# Nanobody substitutions at a phosphoribosyl-ATP pyrophosphatase interface

The target is phosphoribosyl-ATP pyrophosphatase, an enzyme of histidine biosynthesis. Its binding site is a largely helical surface with an adjoining loop, and it presents charged, aromatic and aliphatic side chains.

Target sequence: MGERTANVEPRPVGPVLEELAATIAGRWDADPEASYTVRLLKGPEDRVLKKVCEEAVEVALASKDGDHDHVRYEAADLVYHLMVCLERQGVSLEELAGELAARFK

Starting nanobody (VHH, 126 residues): QVQLVESGGGLVQAGDSLRLSCAASGRTSRIIATAWFRQAPGKEREFVAAIVMDDGGTYYADSVRGRFTISKDNAKNTVNLRMNSLKSEDTAIYYCAALLNPILDYFGRPSSYSYWGQGTQVTVSS

Predicted structure:
Amino acid sequence: MGERTANVEPRPVGPVLEELAATIAGRWDADPEASYTVRLLKGPEDRVLKKVCEEAVEVALASKDGDHDHVRYEAADLVYHLMVCLERQGVSLEELAGELAARFK
Amino acid sequence: QVQLVESGGGLVQAGDSLRLSCAASGRTSRIIATAWFRQAPGKEREFVAAIVMDDGGTYYADSVRGRFTISKDNAKNTVNLRMNSLKSEDTAIYYCAALLNPILDYFGRPSSYSYWGQGTQVTVSS
Repeated sequence: MGERTANVEPRPVGPVLEELAATIAGRWDADPEASYTVRLLKGPEDRVLKKVCEEAVEVALASKDGDHDHVRYEAADLVYHLMVCLERQGVSLEELAGELAARFK
Repeated sequence: QVQLVESGGGLVQAGDSLRLSCAASGRTSRIIATAWFRQAPGKEREFVAAIVMDDGGTYYADSVRGRFTISKDNAKNTVNLRMNSLKSEDTAIYYCAALLNPILDYFGRPSSYSYWGQGTQVTVSS
């Protein structure tokens, strides 16, 4: 329930996303210890694409329920998997930010 | 929160087989992977095997590959470790663990795992 997604202290968006992007990028190295992220980066493309779609649906369902903490949880899962997808395609976080910033004008 | 309870440990002879079960309860839908670790006296916890809950992908320590099989039973919400051809070196407390953090996500590292069971003793006599 709510205890599973207990309160989370807000953090600065930029530094957290930059750290996440660097963490994901670092998983390309051949590591004798298998990881979930390595599976997504080096496995079949459809694995990560399916996760992006699934997590987007979970955000929508949590939103329909009006469950604030659940929306936060599923949105974080979506952002993670989306950023893995971007890494596979060679789209940097800076390129994404540039795309969005261009739209402010 | 997730709770994990191991069962199936015991005393067996070398060459025997044994099956461990890990029953998960609570918010189990968020578990990315379930793993078995073991700890012999005076040693650090050692990775044994892991299974990815979404697609059933499995990973094994070299010391158990070919002898142990990890599997999941979605109907019973359990993860099982079938241990064949047991050796005295397999004597340890076996722990079930759940990985929920995709950032600290190396299957073989104890620090990747958010929840742990109490452990079940496996003793292999020669």

Residues are numbered sequentially along each chain, not by an antibody convention. All structures and binding outcomes here are computed, not measured. Each round makes a substitution in the incumbent, the best design so far, and carries it forward only if predicted binding improves.

## CDR3 and CDR1 contacts

Round 1 tests I103L in CDR3, and predicted binding comes out weaker than for the incumbent. Like isoleucine, leucine rests against target L20 and keeps a backbone hydrogen bond to target R27. Elsewhere, binder R30 loses its salt bridge to target E74. The unchanged local contacts do not explain the result, although isoleucine's branching may fit better here.

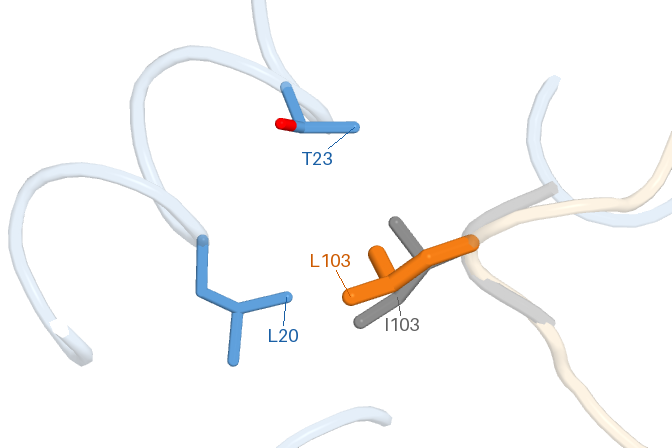
Binder I103L near target L20 and T23, with the old side chain gray, the new one orange and target residues blue. In every panel, a dashed line is a polar contact in that particular model; only those that persist from model to model count as bonds in the text.

In round 2, the CDR3 substitution Y106N reduces predicted binding. Tyrosine lies against target R27 and S35, whereas the smaller asparagine only grazes target A34. Binder D105 also loses its backbone hydrogen bond with target Y36, while binder I103 gains contact with target Y80. The ring probably supplies surface that a short amide cannot replace.

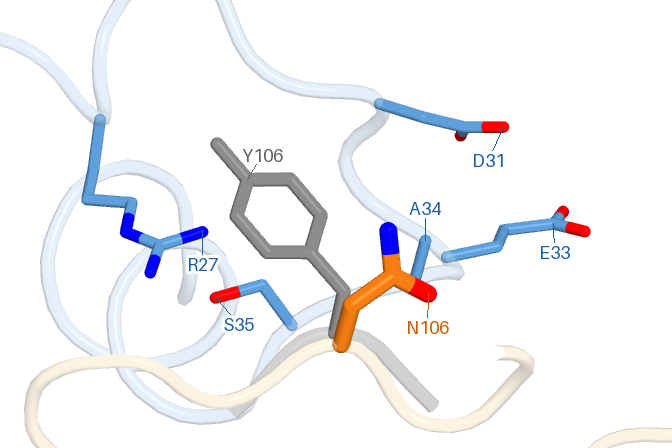
Binder Y106N with target R27, D31, E33, A34 and S35.

Round 3 introduces R30E in CDR1, which is predicted to bind worse than the incumbent. Arginine touches target R4 and Y73, hydrogen-bonds to target H70 and forms a salt bridge with target E74. Glutamate retains only the Y73 contact. Removing the positive charge beside target R4 apparently does not offset losing the polar contacts and bringing an acid toward target E74.

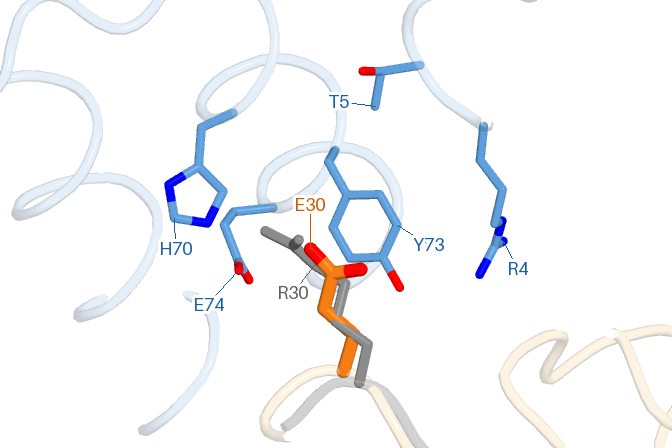
Binder R30E with target R4, T5, H70, Y73 and E74.

With Y106R in round 4, predicted binding is far weaker than for the incumbent. The ring's contacts with target R27 and S35 disappear, and the new arginine sits near target R27, which is also positive. Lost packing and repulsion plausibly combine, outweighing a new hydrogen bond from binder D105 to target S35.

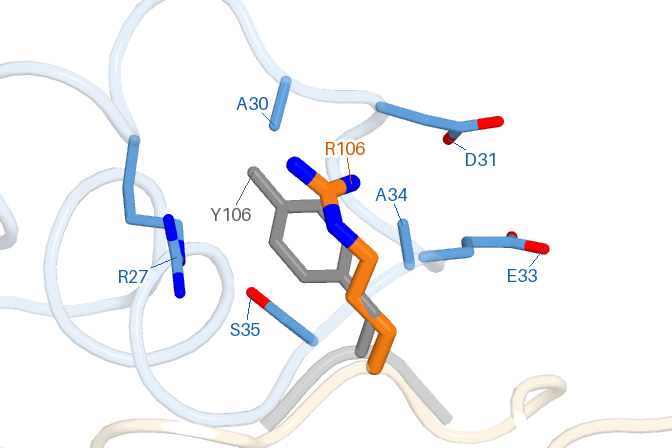
Binder Y106R with target R27, A30, D31, E33, A34 and S35.

## CDR3 positions 106 to 108

In round 5, G108D improves predicted binding and becomes the incumbent. Neither glycine nor aspartate makes a persistent target contact. Nearby, binder D105 gains a hydrogen bond to target S35, and binder F107 gains contact with target E33. Binder R30 loses its bonds to target H70 and E74. The benefit may be indirect, since replacing a flexible glycine can restrict a loop to a useful shape.

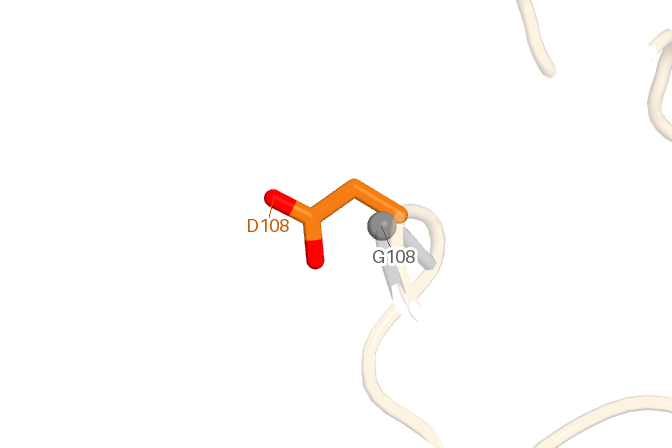
Binder G108D, with no target residue close enough to be drawn.

Round 6 tests Y106F, which is predicted to bind worse than the new incumbent. Tyrosine now lies against target R27, A30, A34 and S35, and phenylalanine keeps all of these contacts. The missing hydroxyl therefore seems to matter, though no specific contact shows why.

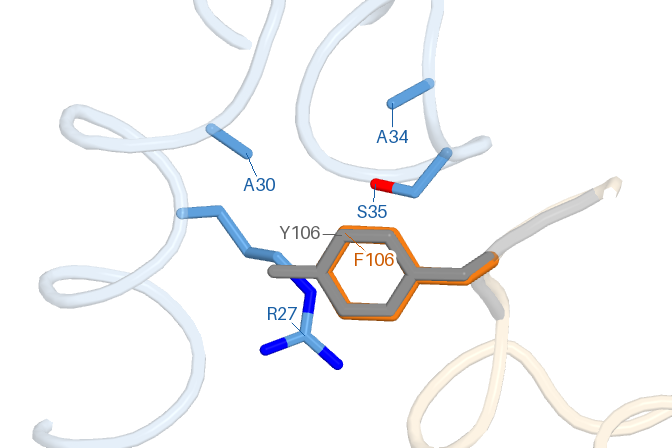
Binder Y106F with target R27, A30, A34 and S35.

With F107L in round 7, predicted binding falls far below that of the incumbent. Phenylalanine spreads across target E33, A34, S35, Y36 and R39, while leucine keeps only the backbone hydrogen bond to target A34. Binder R30 regains its salt bridge to target E74, and binder D55 adds packing against target R47. Neither appears to compensate for the broad, flat ring.

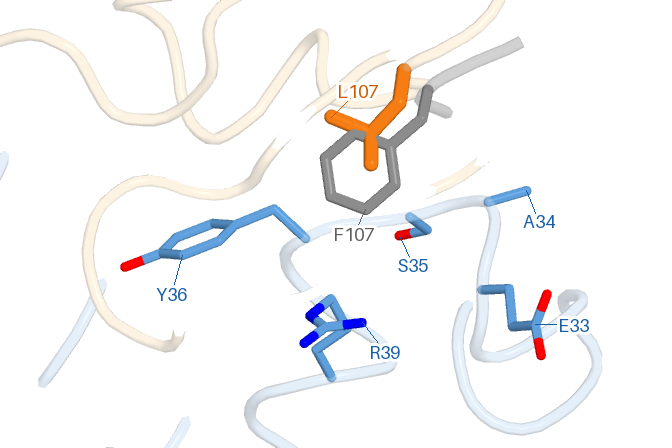
Binder F107L with target E33, A34, S35, Y36 and R39.

## CDR1

In round 8, R27G in the binder does essentially nothing to predicted binding, and the incumbent stands. Neither the arginine nor the glycine holds a lasting contact with the target, which is consistent with a peripheral position.

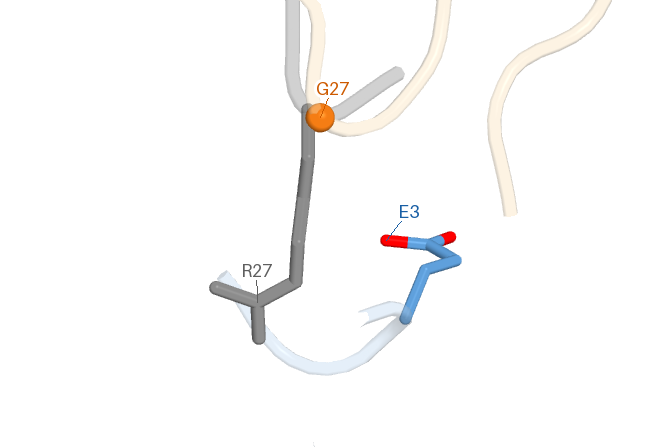
Binder R27G with target E3.

Round 9 introduces I32T, which is predicted to bind far worse than the incumbent. Threonine still touches target Y36, but the nanobody settles differently. Binder D54 loses its salt bridge to target K51, binder Y59 leaves target A34, and binder P102 loses its backbone hydrogen bond to target T37. Binder I103 gains contact with target Y80, and binder L104 with target T23 and R27. The larger, nonpolar isoleucine may be needed to hold the original orientation against the target's tyrosine.

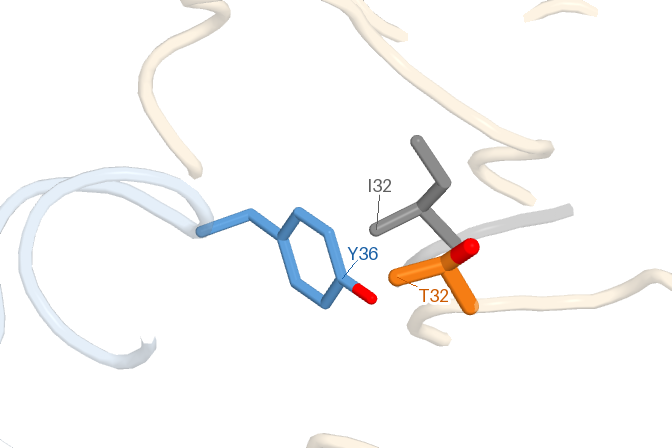
Binder I32T with target Y36.

## CDR3 along the target loop

With L104R in round 10, predicted binding comes out stronger, and this variant, which retains G108D, becomes the incumbent. Both side chains only brush target R27, so the contacts do not explain the gain. Arginine may simply suit a largely exposed position better than a hydrophobic leucine.

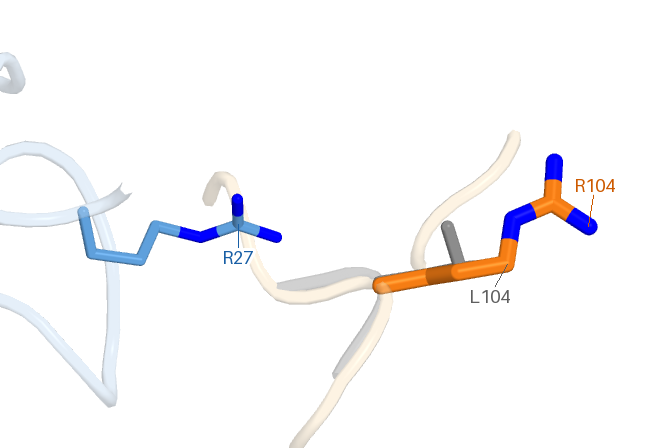
Binder L104R with target R27.

In round 11, D105E sharply reduces predicted binding. Aspartate forms a salt bridge with target R27, rests against target Y36, and hydrogen-bonds with target S35, Y36 and T37, including backbone atoms. Glutamate makes only glancing contact with target R27, A34, S35 and Y36. The salt bridge from binder D54 to target K51 also breaks, although binder R30 and Y59 gain polar contacts. The charge is unchanged, so the extra methylene probably puts the carboxylate out of register with its partners.

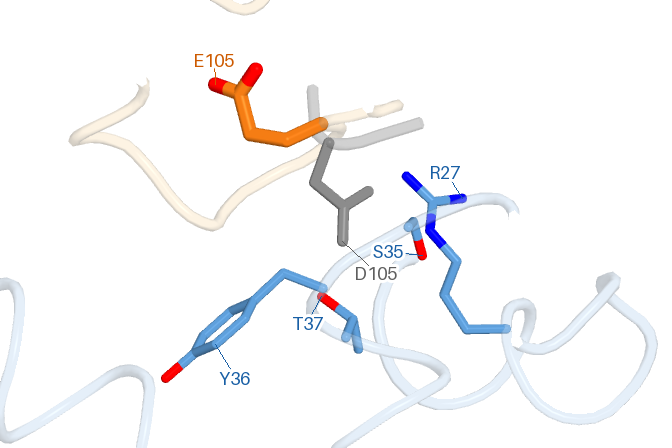
Binder D105E with target R27, S35, Y36 and T37.

Round 12 tests Y106H, which is predicted to bind far worse than the incumbent. Histidine keeps contact with target A34 and S35 but not with target R27 or A30. Binder Y59 and F107 also lose contact with target A34 and E33, respectively. Together with the earlier substitutions here, this suggests that the position favors both tyrosine's larger ring and its hydroxyl.

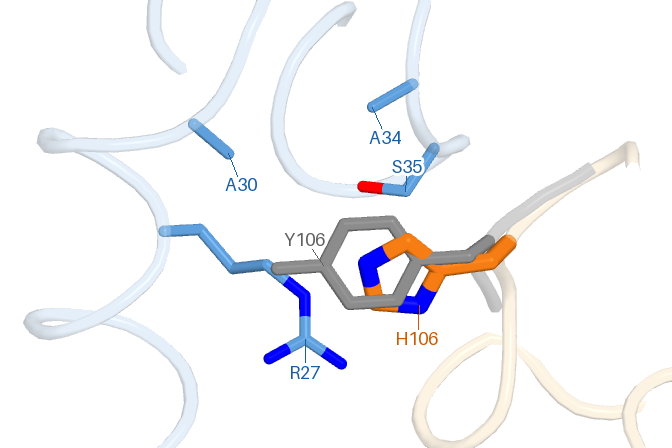
Binder Y106H with target R27, A30, A34 and S35.

With F107L in round 13, now on the incumbent carrying R104, predicted binding is again far weaker. Leucine keeps the backbone hydrogen bond and side-chain contact with target A34, but loses target E33, S35, Y36 and R39. Binder D55 loses its salt bridge to target R39, while binder T58 gains a backbone hydrogen bond to that residue. The preference for phenylalanine holds in both backgrounds.

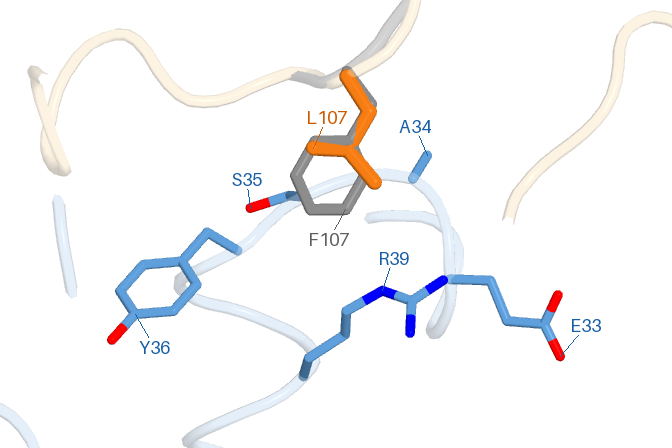
Binder F107L with target E33, A34, S35, Y36 and R39.

In round 14, F107V greatly reduces predicted binding. Valine preserves the backbone hydrogen bond to target A34 but none of the ring's packing, probably because it is too short. Binder Y59 leaves target A34, and new contacts from binder R27 and R30 to target H70 do not make up the loss.

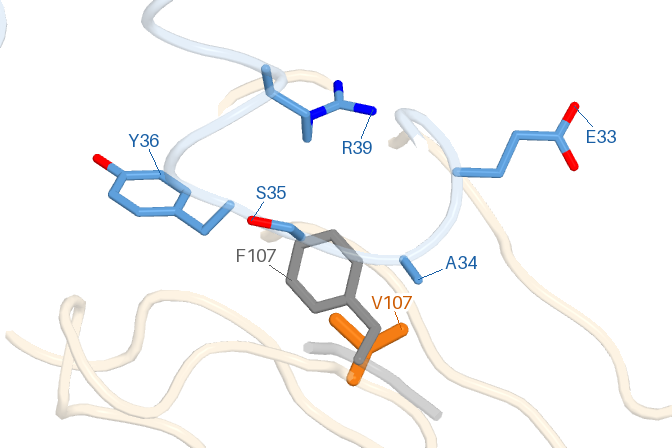
Binder F107V with target E33, A34, S35, Y36 and R39.

Round 15 introduces I103G, which is predicted to bind far worse than the incumbent. Glycine loses both the contact with target L20 and the backbone hydrogen bond to target R27, only skimming target T23 and R27. Binder D105 also loses its hydrogen bond to target S35. Given the milder loss with leucine, hydrophobic bulk appears to matter most here, with shape refining the fit.

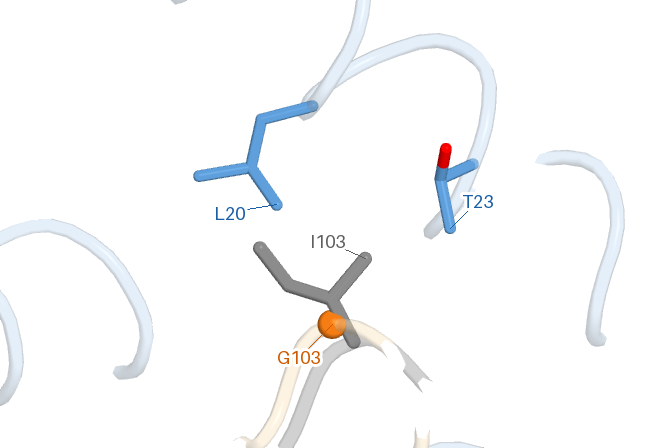
Binder I103G with target L20 and T23.

## CDR2 and CDR3 contacts

With D54W in CDR2 in round 16, predicted binding comes out weaker than for the incumbent. Aspartate touches target K51 and forms a salt bridge with it, though it also lies near the negative target E54. Tryptophan lies against target R47 and K51 but cannot form a salt bridge. Charge pairing seems to be worth more here than added surface.

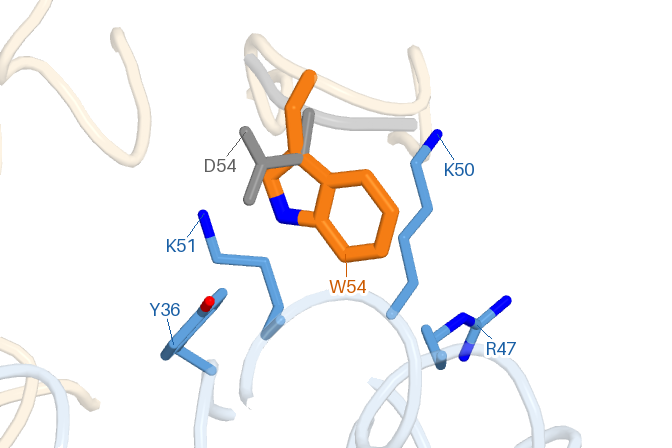
Binder D54W with target Y36, R47, K50 and K51.

In round 17, F107I causes a large drop in predicted binding. Isoleucine keeps only the backbone hydrogen bond to target A34, and binder P102 loses contact with target Y36. Binder Y59 trades its contact with target A34 for a hydrogen bond to target R39. As with leucine and valine, hydrophobicity alone appears unable to replace the ring.

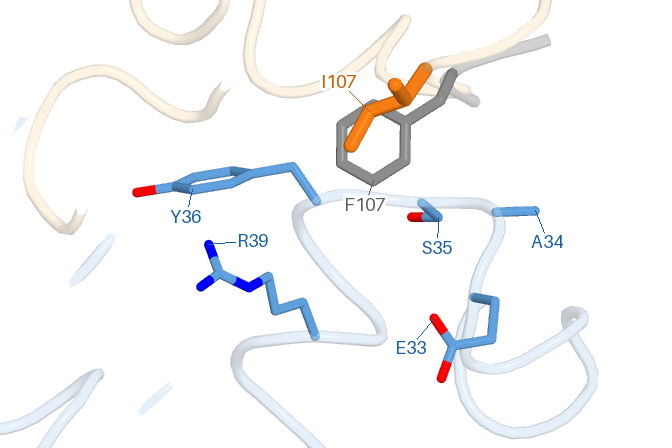
Binder F107I with target E33, A34, S35, Y36 and R39.

## The complex and the target's preferences

The best design overall carries G108D and L104R. It is predicted to bind far better than the starting nanobody, and its interface is modelled with confidence.

Final sequence: QVQLVESGGGLVQAGDSLRLSCAASGRTSRIIATAWFRQAPGKEREFVAAIVMDDGGTYYADSVRGRFTISKDNAKNTVNLRMNSLKSEDTAIYYCAALLNPIRDYFDRPSSYSYWGQGTQVTVSS

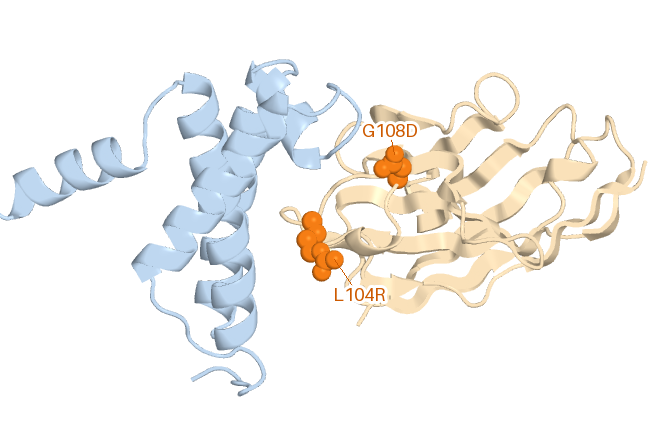
The whole final complex, with the target pale blue, the binder pale orange and side chains that differ from the start as orange spheres.

The predictions favor a CDR3 closely fitted to target R27 and the target segment from E33 to R39. This calls for aspartate at binder 105 to match the hydrogen-bond network, tyrosine at 106 against target R27 and the loop, and phenylalanine at 107 reaching across to target Y36 and R39. Isoleucine is favored at binder 103 against target L20 and at binder 32 against target Y36. In CDR2, aspartate at 54 is favored for pairing with target K51. Binder D55 pairs with target R39 and R47, and binder V52, Y59 and P102 add packing, but these positions are untested.

The predictions disfavor a longer acid at binder 105, smaller or positive side chains or loss of the hydroxyl at 106, and aliphatic side chains at 107. They also disfavor leucine or glycine at 103, threonine at 32, glutamate at 30 and tryptophan at 54. The predicted gains come from arginine at 104 and aspartate at 108, which make little or no target contact and leave the central side chains in place.